The target is an ASCH domain-containing protein from Hymenobacter.

Target sequence: MVLGFNEAFIPAIVAGTKIHTIRAGQRWQAGVVAQFCARAQQPDCYEFWGPRPIVRVQAVELTATELRIDGRRLEPAELLALAQADGFAVAAELLAFFADQPLPFHAQLLHWTDHRY

Starting nanobody, numbered sequentially: EVQLLESGGGEVQPGGSLRLSCAASGFTFSSWFMSWYRQAPGKQREWVSHIGPSGSTVYAESVKGRFTISRDNAKNTLYLQMSSLRAEDTAVYYCARFDYSGDDYYDVWGQGTLVTVKP

Modelled complex:
Amino acid sequence: MVLGFNEAFIPAIVAGTKIHTIRAGQRWQAGVVAQFCARAQQPDCYEFWGPRPIVRVQAVELTATELRIDGRRLEPAELLALAQADGFAVAAELLAFFADQPLPFHAQLLHWTDHRY
Amino acid sequence: EVQLLESGGGEVQPGGSLRLSCAASGFTFSSWFMSWYRQAPGKQREWVSHIGPSGSTVYAESVKGRFTISRDNAKNTLYLQMSSLRAEDTAVYYCARFDYSGDDYYDVWGQGTLVTVKP
Repeated sequence: MVLGFNEAFIPAIVAGTKIHTIRAGQRWQAGVVAQFCARAQQPDCYEFWGPRPIVRVQAVELTATELRIDGRRLEPAELLALAQADGFAVAAELLAFFADQPLPFHAQLLHWTDHRY
Repeated sequence: EVQLLESGGGEVQPGGSLRLSCAASGFTFSSWFMSWYRQAPGKQREWVSHIGPSGSTVYAESVKGRFTISRDNAKNTLYLQMSSLRAEDTAVYYCARFDYSGDDYYDVWGQGTLVTVKP
């Protein structure tokens, strides 16, 4: 399955500092091989990293005031860690990025490492 | 309705400077990551820079140290200060909301503003 990324995230993905991504809906499953692509849905789409399995999928629920992973509210330090591991500088940036979604927003956290929350 | 309107482009000599503006409306500008893209003649659109709601910035390597992205949330306006301009910076410049997944190719785009760096 194609997993698209903004090119801005490529250095962090390759360096191992961005280790997961949030995707709306419920279409992903653990064990699915992801093709890491830039410019997905465009004629010049390209793979920037070798294909890898999605090793874990965790449920995401975002409300106006909190983010839950697999039904558990994250504590502030853990939310910061999640935001930084997703390629954001601070938790407020991650929350603000998804704020225009209809709330509660339901998504999946896709892991290509053994990390979990 | 989401609208983005770029301005400030023009002709400039190599080593010159320009400041681009993007007026935003129809969404909560202060909550969004905003980005600049550019498209040179005959080339694909490329990402230039983005800025987060808290002011964090990221730049493409080709522009790092020469371009400065900024925002004024009170005016719903995004800026790109360009300096030390080169012929390779000649392009139509677009602002957009930052495309987290790279799948939102069909997000709202303005008409863009043309920057021409004379040879």

All structures and outcomes here are computed predictions, and no binding has been measured.

## Mutant 1: position 33

Problem: What does Phe33Lys do in the nanobody's first binding loop, CDR1?

Solution: It brings a large predicted loss, so the starting design remains the parent, the best so far. Binder Phe33 rests against target Phe88, Glu93 and Phe97, while the mutant cannot be placed reliably. Lysine could pair with the glutamate, but probably suits the two aromatic rings poorly.

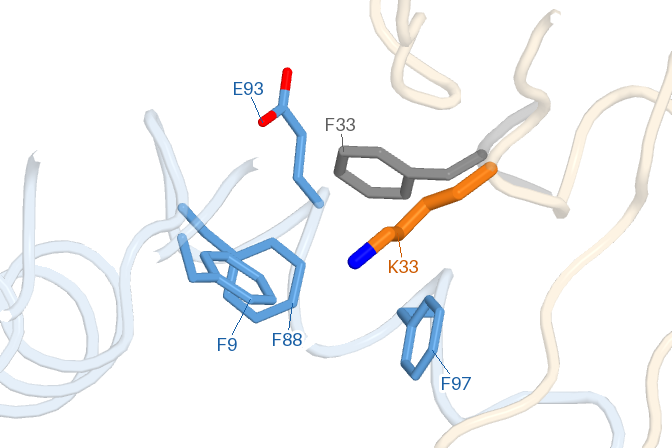
Phe33Lys on the parent's pose, with the old side chain gray, the new one orange, and target Phe88, Glu93 and Phe97 blue. The close-ups each come from a single predicted structure, whose polar contacts are dashed; the text counts only contacts that most of the models share.

## Mutant 2: positions 53 and 97

Problem: How does Pro53Glu/Arg97Lys, spanning CDR2 and CDR3, fare?

Solution: It ranks lower, and its placement is uncertain. Binder Pro53 sits against target Ala96, whereas binder Arg97 has no lasting contact. Nearby target Glu93 might repel the new glutamate, though either swap could be responsible.

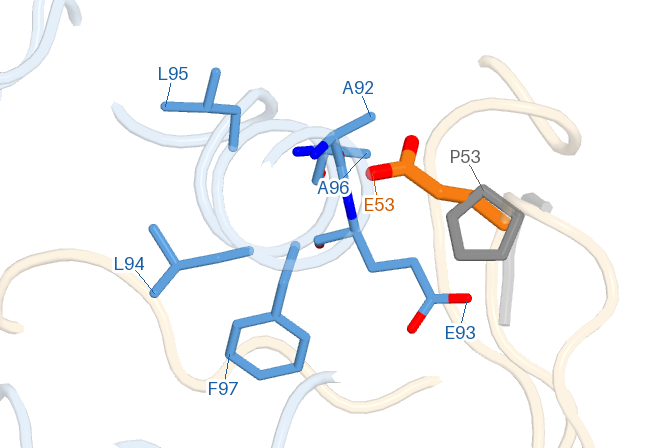
Pro53Glu on the parent's pose, near target Glu93 and Ala96.

## Mutant 3: positions 54 and 98

Problem: What about Ser54Arg/Phe98Tyr, in the same two loops?

Solution: The pair is predicted to impair binding, leaving no dependable pose. Binder Ser54 meets target Glu93, and binder Phe98 lies among target Asn6, Ala8, Phe9 and Phe97. Both swaps add bulk where room may be short.

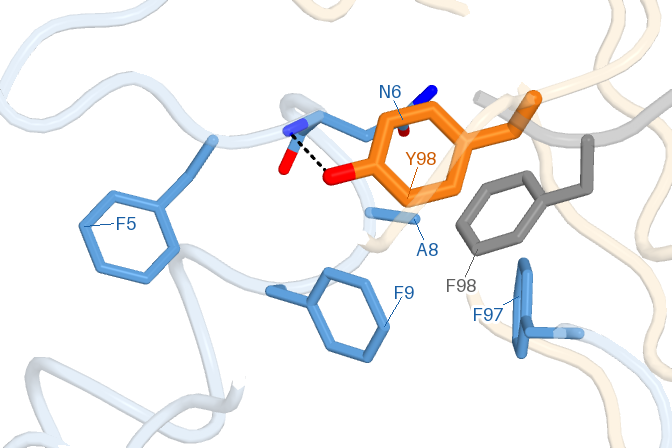
Phe98Tyr among target Asn6, Ala8, Phe9 and Phe97.

## Mutant 4: positions 100 and 101

Problem: What follows from Tyr100Val/Ser101Gln in CDR3?

Solution: A predicted gain makes this the new parent. The tyrosine reaches target Phe9, Phe88, Phe97 and Phe98 and hydrogen-bonds to Thr21, Asp86 and the Ile22 backbone. Valine keeps only Phe97, and CDR3 loses backbone bonds to target Phe5 and Asn6.

The nanobody shifts, however: its framework Tyr37 now bonds to target Glu7, and its Trp47 meets target Glu7 and Pro11. This seating may outweigh the lost contacts.

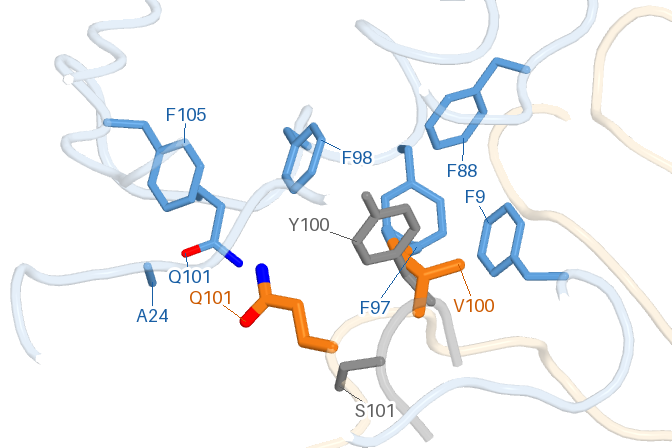
Tyr100Val/Ser101Gln near target Phe9, Phe88, Phe97 and Phe98.

## Mutant 5: positions 100 and 106

Problem: Where does Val100Tyr/Tyr106Thr, also in CDR3, rank?

Solution: It ranks far lower. Binder Tyr100 regains the aromatic cluster and its bonds to target Ile22 and Asp86, while position 106 loses a faint contact with target Gln42. The pose moves, breaking hydrogen bonds from binder Tyr37 and Asp107 to target Glu7 and Asn6, which may explain the cost.

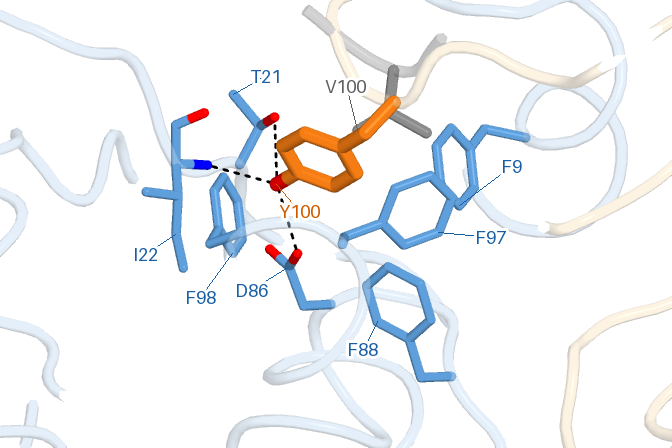
Val100Tyr beside target Ile22, Asp86, Phe88 and Phe97.

## Mutant 6: positions 31, 99 and 106

Problem: How does Ser31Thr/Asp99Thr/Tyr106Val, across CDR1 and CDR3, compare?

Solution: The predicted loss is large, with no trustworthy pose. In the parent, Ser31 grazes target Ala96, Tyr106 grazes target Gln42, and Asp99 has no stable partner. Such light contacts do not explain the result.

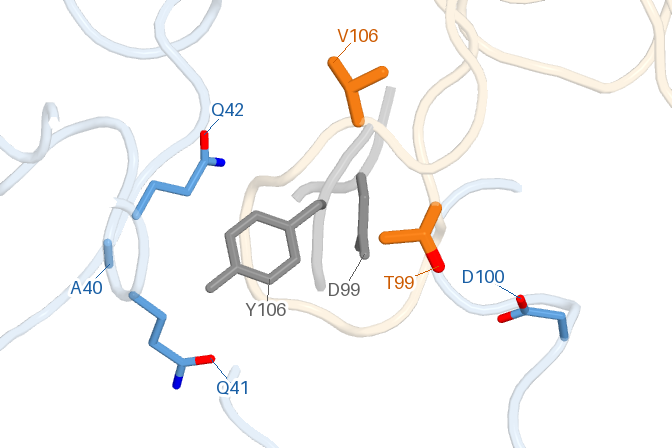
Tyr106Val and Asp99Thr with target Gln41, Gln42 and Asp100.

## Mutant 7: positions 31 and 54

Problem: What does Ser31Phe/Ser54Asn do in CDR1 and CDR2?

Solution: It is predicted to impair binding sharply, and the pose becomes uncertain. The parent's Ser54 holds target Glu93 through backbone and side-chain hydrogen bonds. Asparagine may upset that geometry, or phenylalanine may crowd the edge near target Ala96.

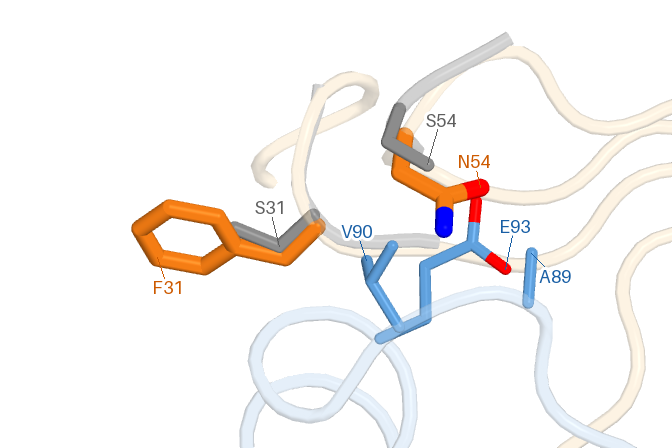
Ser31Phe/Ser54Asn on the parent's pose, with target Ala89, Val90 and Glu93.

## Mutant 8: positions 54 and 102

Problem: And Ser54Arg/Gly102Gln, in CDR2 and CDR3?

Solution: This mutant ranks far lower and finds no reliable placement. Arginine complements target Glu93 in charge, but probably cannot reproduce serine's close hydrogen bonds. Binder Gly102 has no steady contact, although its flexibility could matter.

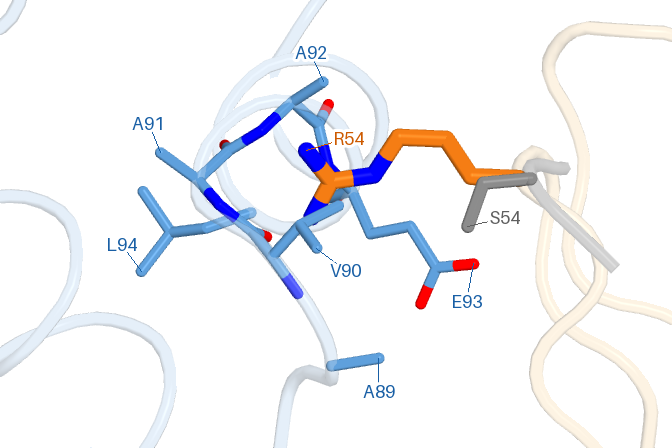
Ser54Arg on the parent's pose, near target Val90 and Glu93.

## Mutant 9: positions 102 and 106

Problem: What happens with Gly102Glu/Tyr106Thr in CDR3?

Solution: A large predicted loss follows, with the pose unresolved. Between them, the original residues only brush target Gln42, so contacts offer little explanation. They may instead support the loop's shape.

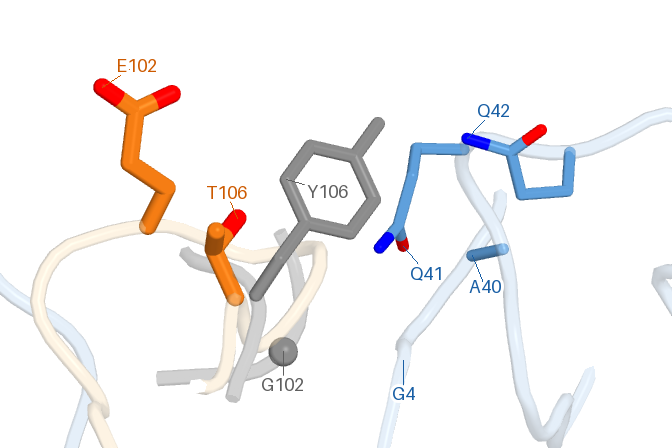
Gly102Glu/Tyr106Thr with target Gly4, Gln41 and Gln42.

## Mutant 10: position 98

Problem: How does Phe98Leu, in CDR3, fare?

Solution: It is predicted to improve binding and becomes the parent. Leucine keeps the contacts with target Asn6 and Phe97 and gives up Ala8 and Phe9. A smaller hydrophobic side chain may fit more easily here than a ring.

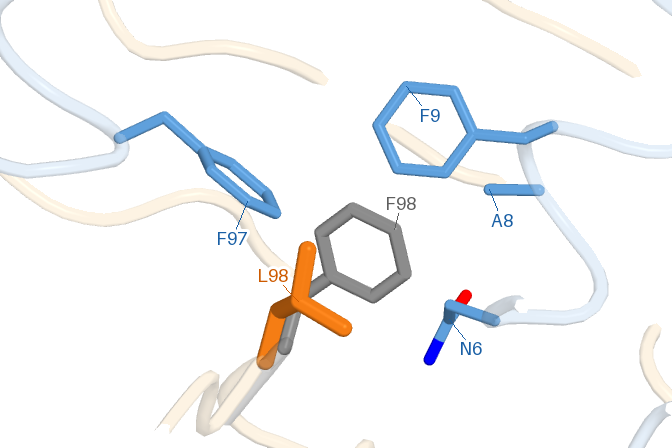
Phe98Leu among target Asn6, Ala8, Phe9 and Phe97.

## Mutant 11: positions 53, 58 and 106

Problem: Where does Pro53Gly/Val58Ile/Tyr106Ile, in CDR2 and CDR3, land?

Solution: It ranks far lower, without a convincing pose. The parent's Pro53 lies against target Glu93 and its Val58 against target Pro11, while its Tyr106 skims target Gln41 and Gln42. Glycine may loosen CDR2, but the three effects cannot be separated.

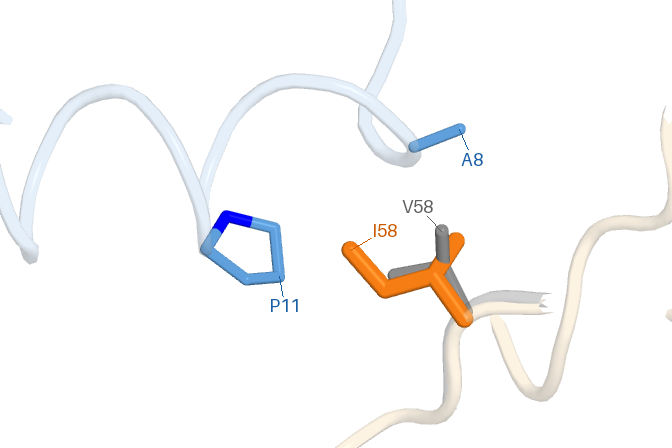
Val58Ile on the parent's pose, beside target Ala8 and Pro11.

## Mutant 12: positions 33, 58 and 100

Problem: What does Phe33Ile/Val58Leu/Val100Ile, one swap per loop, do?

Solution: Predicted binding falls steeply, and no clear pose emerges. The original residues cover target Phe88, Glu93, Phe97 and Pro11. All three replacements are hydrophobic too, suggesting that shape matters at one or more of these sites.

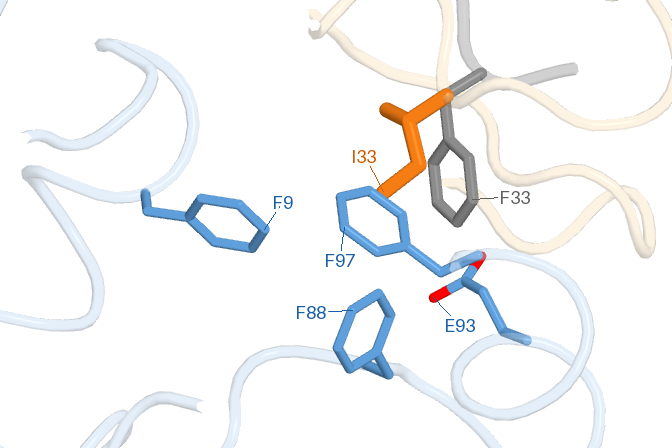
Phe33Ile facing target Phe88, Glu93 and Phe97.

## Mutant 13: positions 54, 98 and 102

Problem: How about Ser54Arg/Leu98Ile/Gly102Arg, across CDR2 and CDR3?

Solution: The result is a large predicted loss and a doubtful placement. In the parent, Ser54 bonds to target Glu93, Leu98 meets target Asn6 and Phe97, and Gly102 brushes target Ala24 and Gln101. The long arginines, or isoleucine's branch near the backbone, may not fit.

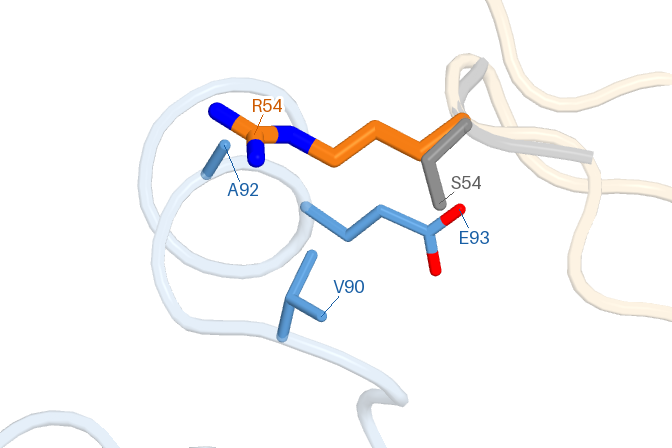
Ser54Arg on the parent's pose, with target Val90, Ala92 and Glu93.

## Mutant 14: position 100

Problem: What does Val100Tyr do alone in CDR3?

Solution: It ranks far lower. Where valine touches only target Phe97, tyrosine enters the aromatic cluster and hydrogen-bonds to target Lys18, Thr21, Asp86 and the Ile22 backbone. The pose shifts: binder Asp99 and Gln101 gain bonds to target Asn6 and Arg23, but binder Tyr105 leaves Asn6. Reaching this site may compromise the overall fit despite the added bonds.

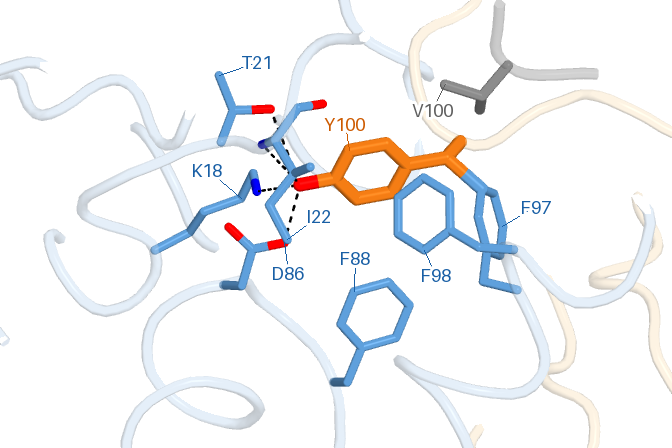
Val100Tyr with the parent laid onto the new pose, near target Lys18, Thr21, Ile22 and Asp86.

## Mutant 15: positions 32, 99 and 100

Problem: What follows from Trp32Gly/Asp99Thr/Val100Tyr, in CDR1 and CDR3?

Solution: The predicted gain is large, and all three swaps carry forward. Tyrosine now lies against target Arg23, Ala24, Phe97, Phe98 and Gln101, with hydrogen bonds to Ala24 and Gln101. Binder Tyr37 switches from target Glu7 to Asn6, and binder Tyr105 gains target Phe9.

Asp99Thr removes a negative charge close to target Asp100, while Trp32Gly removes a bulky ring that grazes it. Together they may let tyrosine settle differently, though no single swap can take the credit.

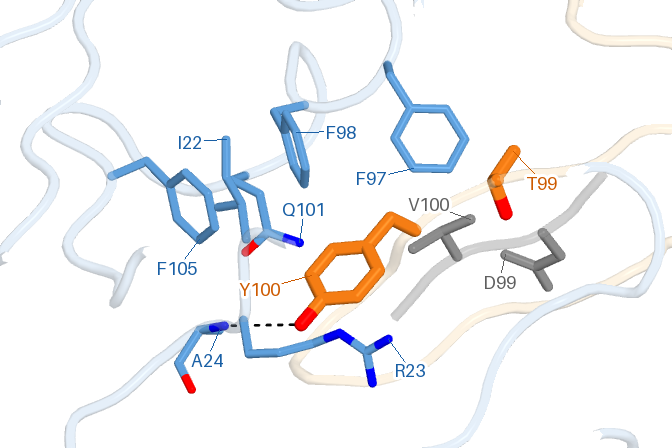
Asp99Thr/Val100Tyr with target Arg23, Ala24, Phe97 and Gln101.

## Mutant 16: position 53

Problem: How does Pro53Arg, in CDR2, compare?

Solution: It is predicted to impair binding greatly, so the parent stays. Arginine contacts target Ala96 in place of Glu93, and binder Tyr100 and Tyr105 both lose their packing against target Arg23. Proline's rigidity may position the loop, consistent with the losses in mutants carrying glutamate or glycine here.

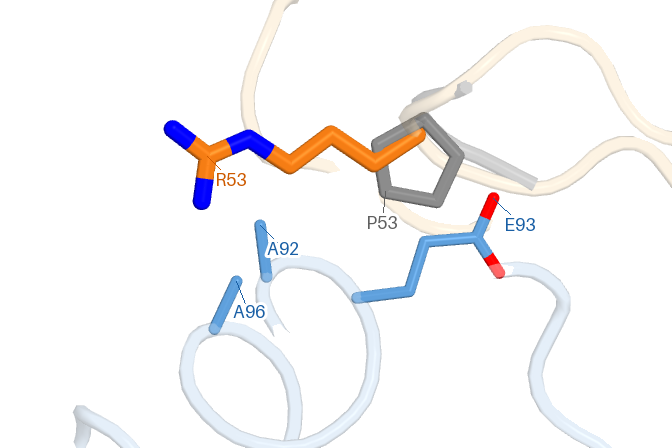
Pro53Arg near target Ala92, Glu93 and Ala96.

## What the predictions favor

The best design is mutant 15, which ranks far higher than the start and has a confidently modelled interface. Its net swaps are Trp32Gly/Phe98Leu/Asp99Thr/Ser101Gln.

Final sequence: EVQLLESGGGEVQPGGSLRLSCAASGFTFSSGFMSWYRQAPGKQREWVSHIGPSGSTVYAESVKGRFTISRDNAKNTLYLQMSSLRAEDTAVYYCARLTYQGDDYYDVWGQGTLVTVKP

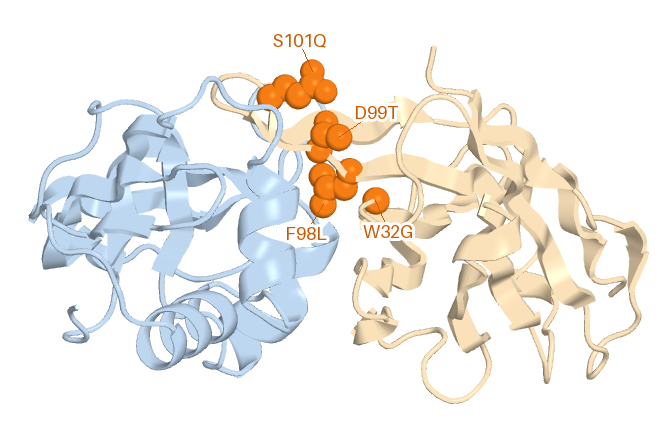
The final complex, with the target pale blue, the binder pale orange and side chains that differ from the start as orange spheres.

The predictions favor hydrophobic cover around target Phe97, supplied by the binder's aromatic Phe33, compact Leu98, Tyr100 and Tyr105. Tyr100 is favored when it lies toward target Ala24 and Gln101, alongside a small residue at binder position 32 and a neutral one at 99. Designs that send it toward target Asp86 rank below their valine counterparts.

At target Glu93, the preferred partners are a rigid Pro53 and a small, hydrogen-bonding Ser54. Binder Tyr37 and Asp107 provide polar partners for target Asn6, while binder Trp47, His50 and Val58 cover the helix bearing target Ala8 and Pro11.

The predictions disfavor lysine at binder position 33 and arginine at 53, even with an acidic target residue nearby. Replacing binder Ser31, Ser54, Val58, Gly102 or Tyr106 also looks risky, though that evidence comes only from combined swaps. Above all, they favor side chains that suit the seating of the whole nanobody over those that merely add contacts.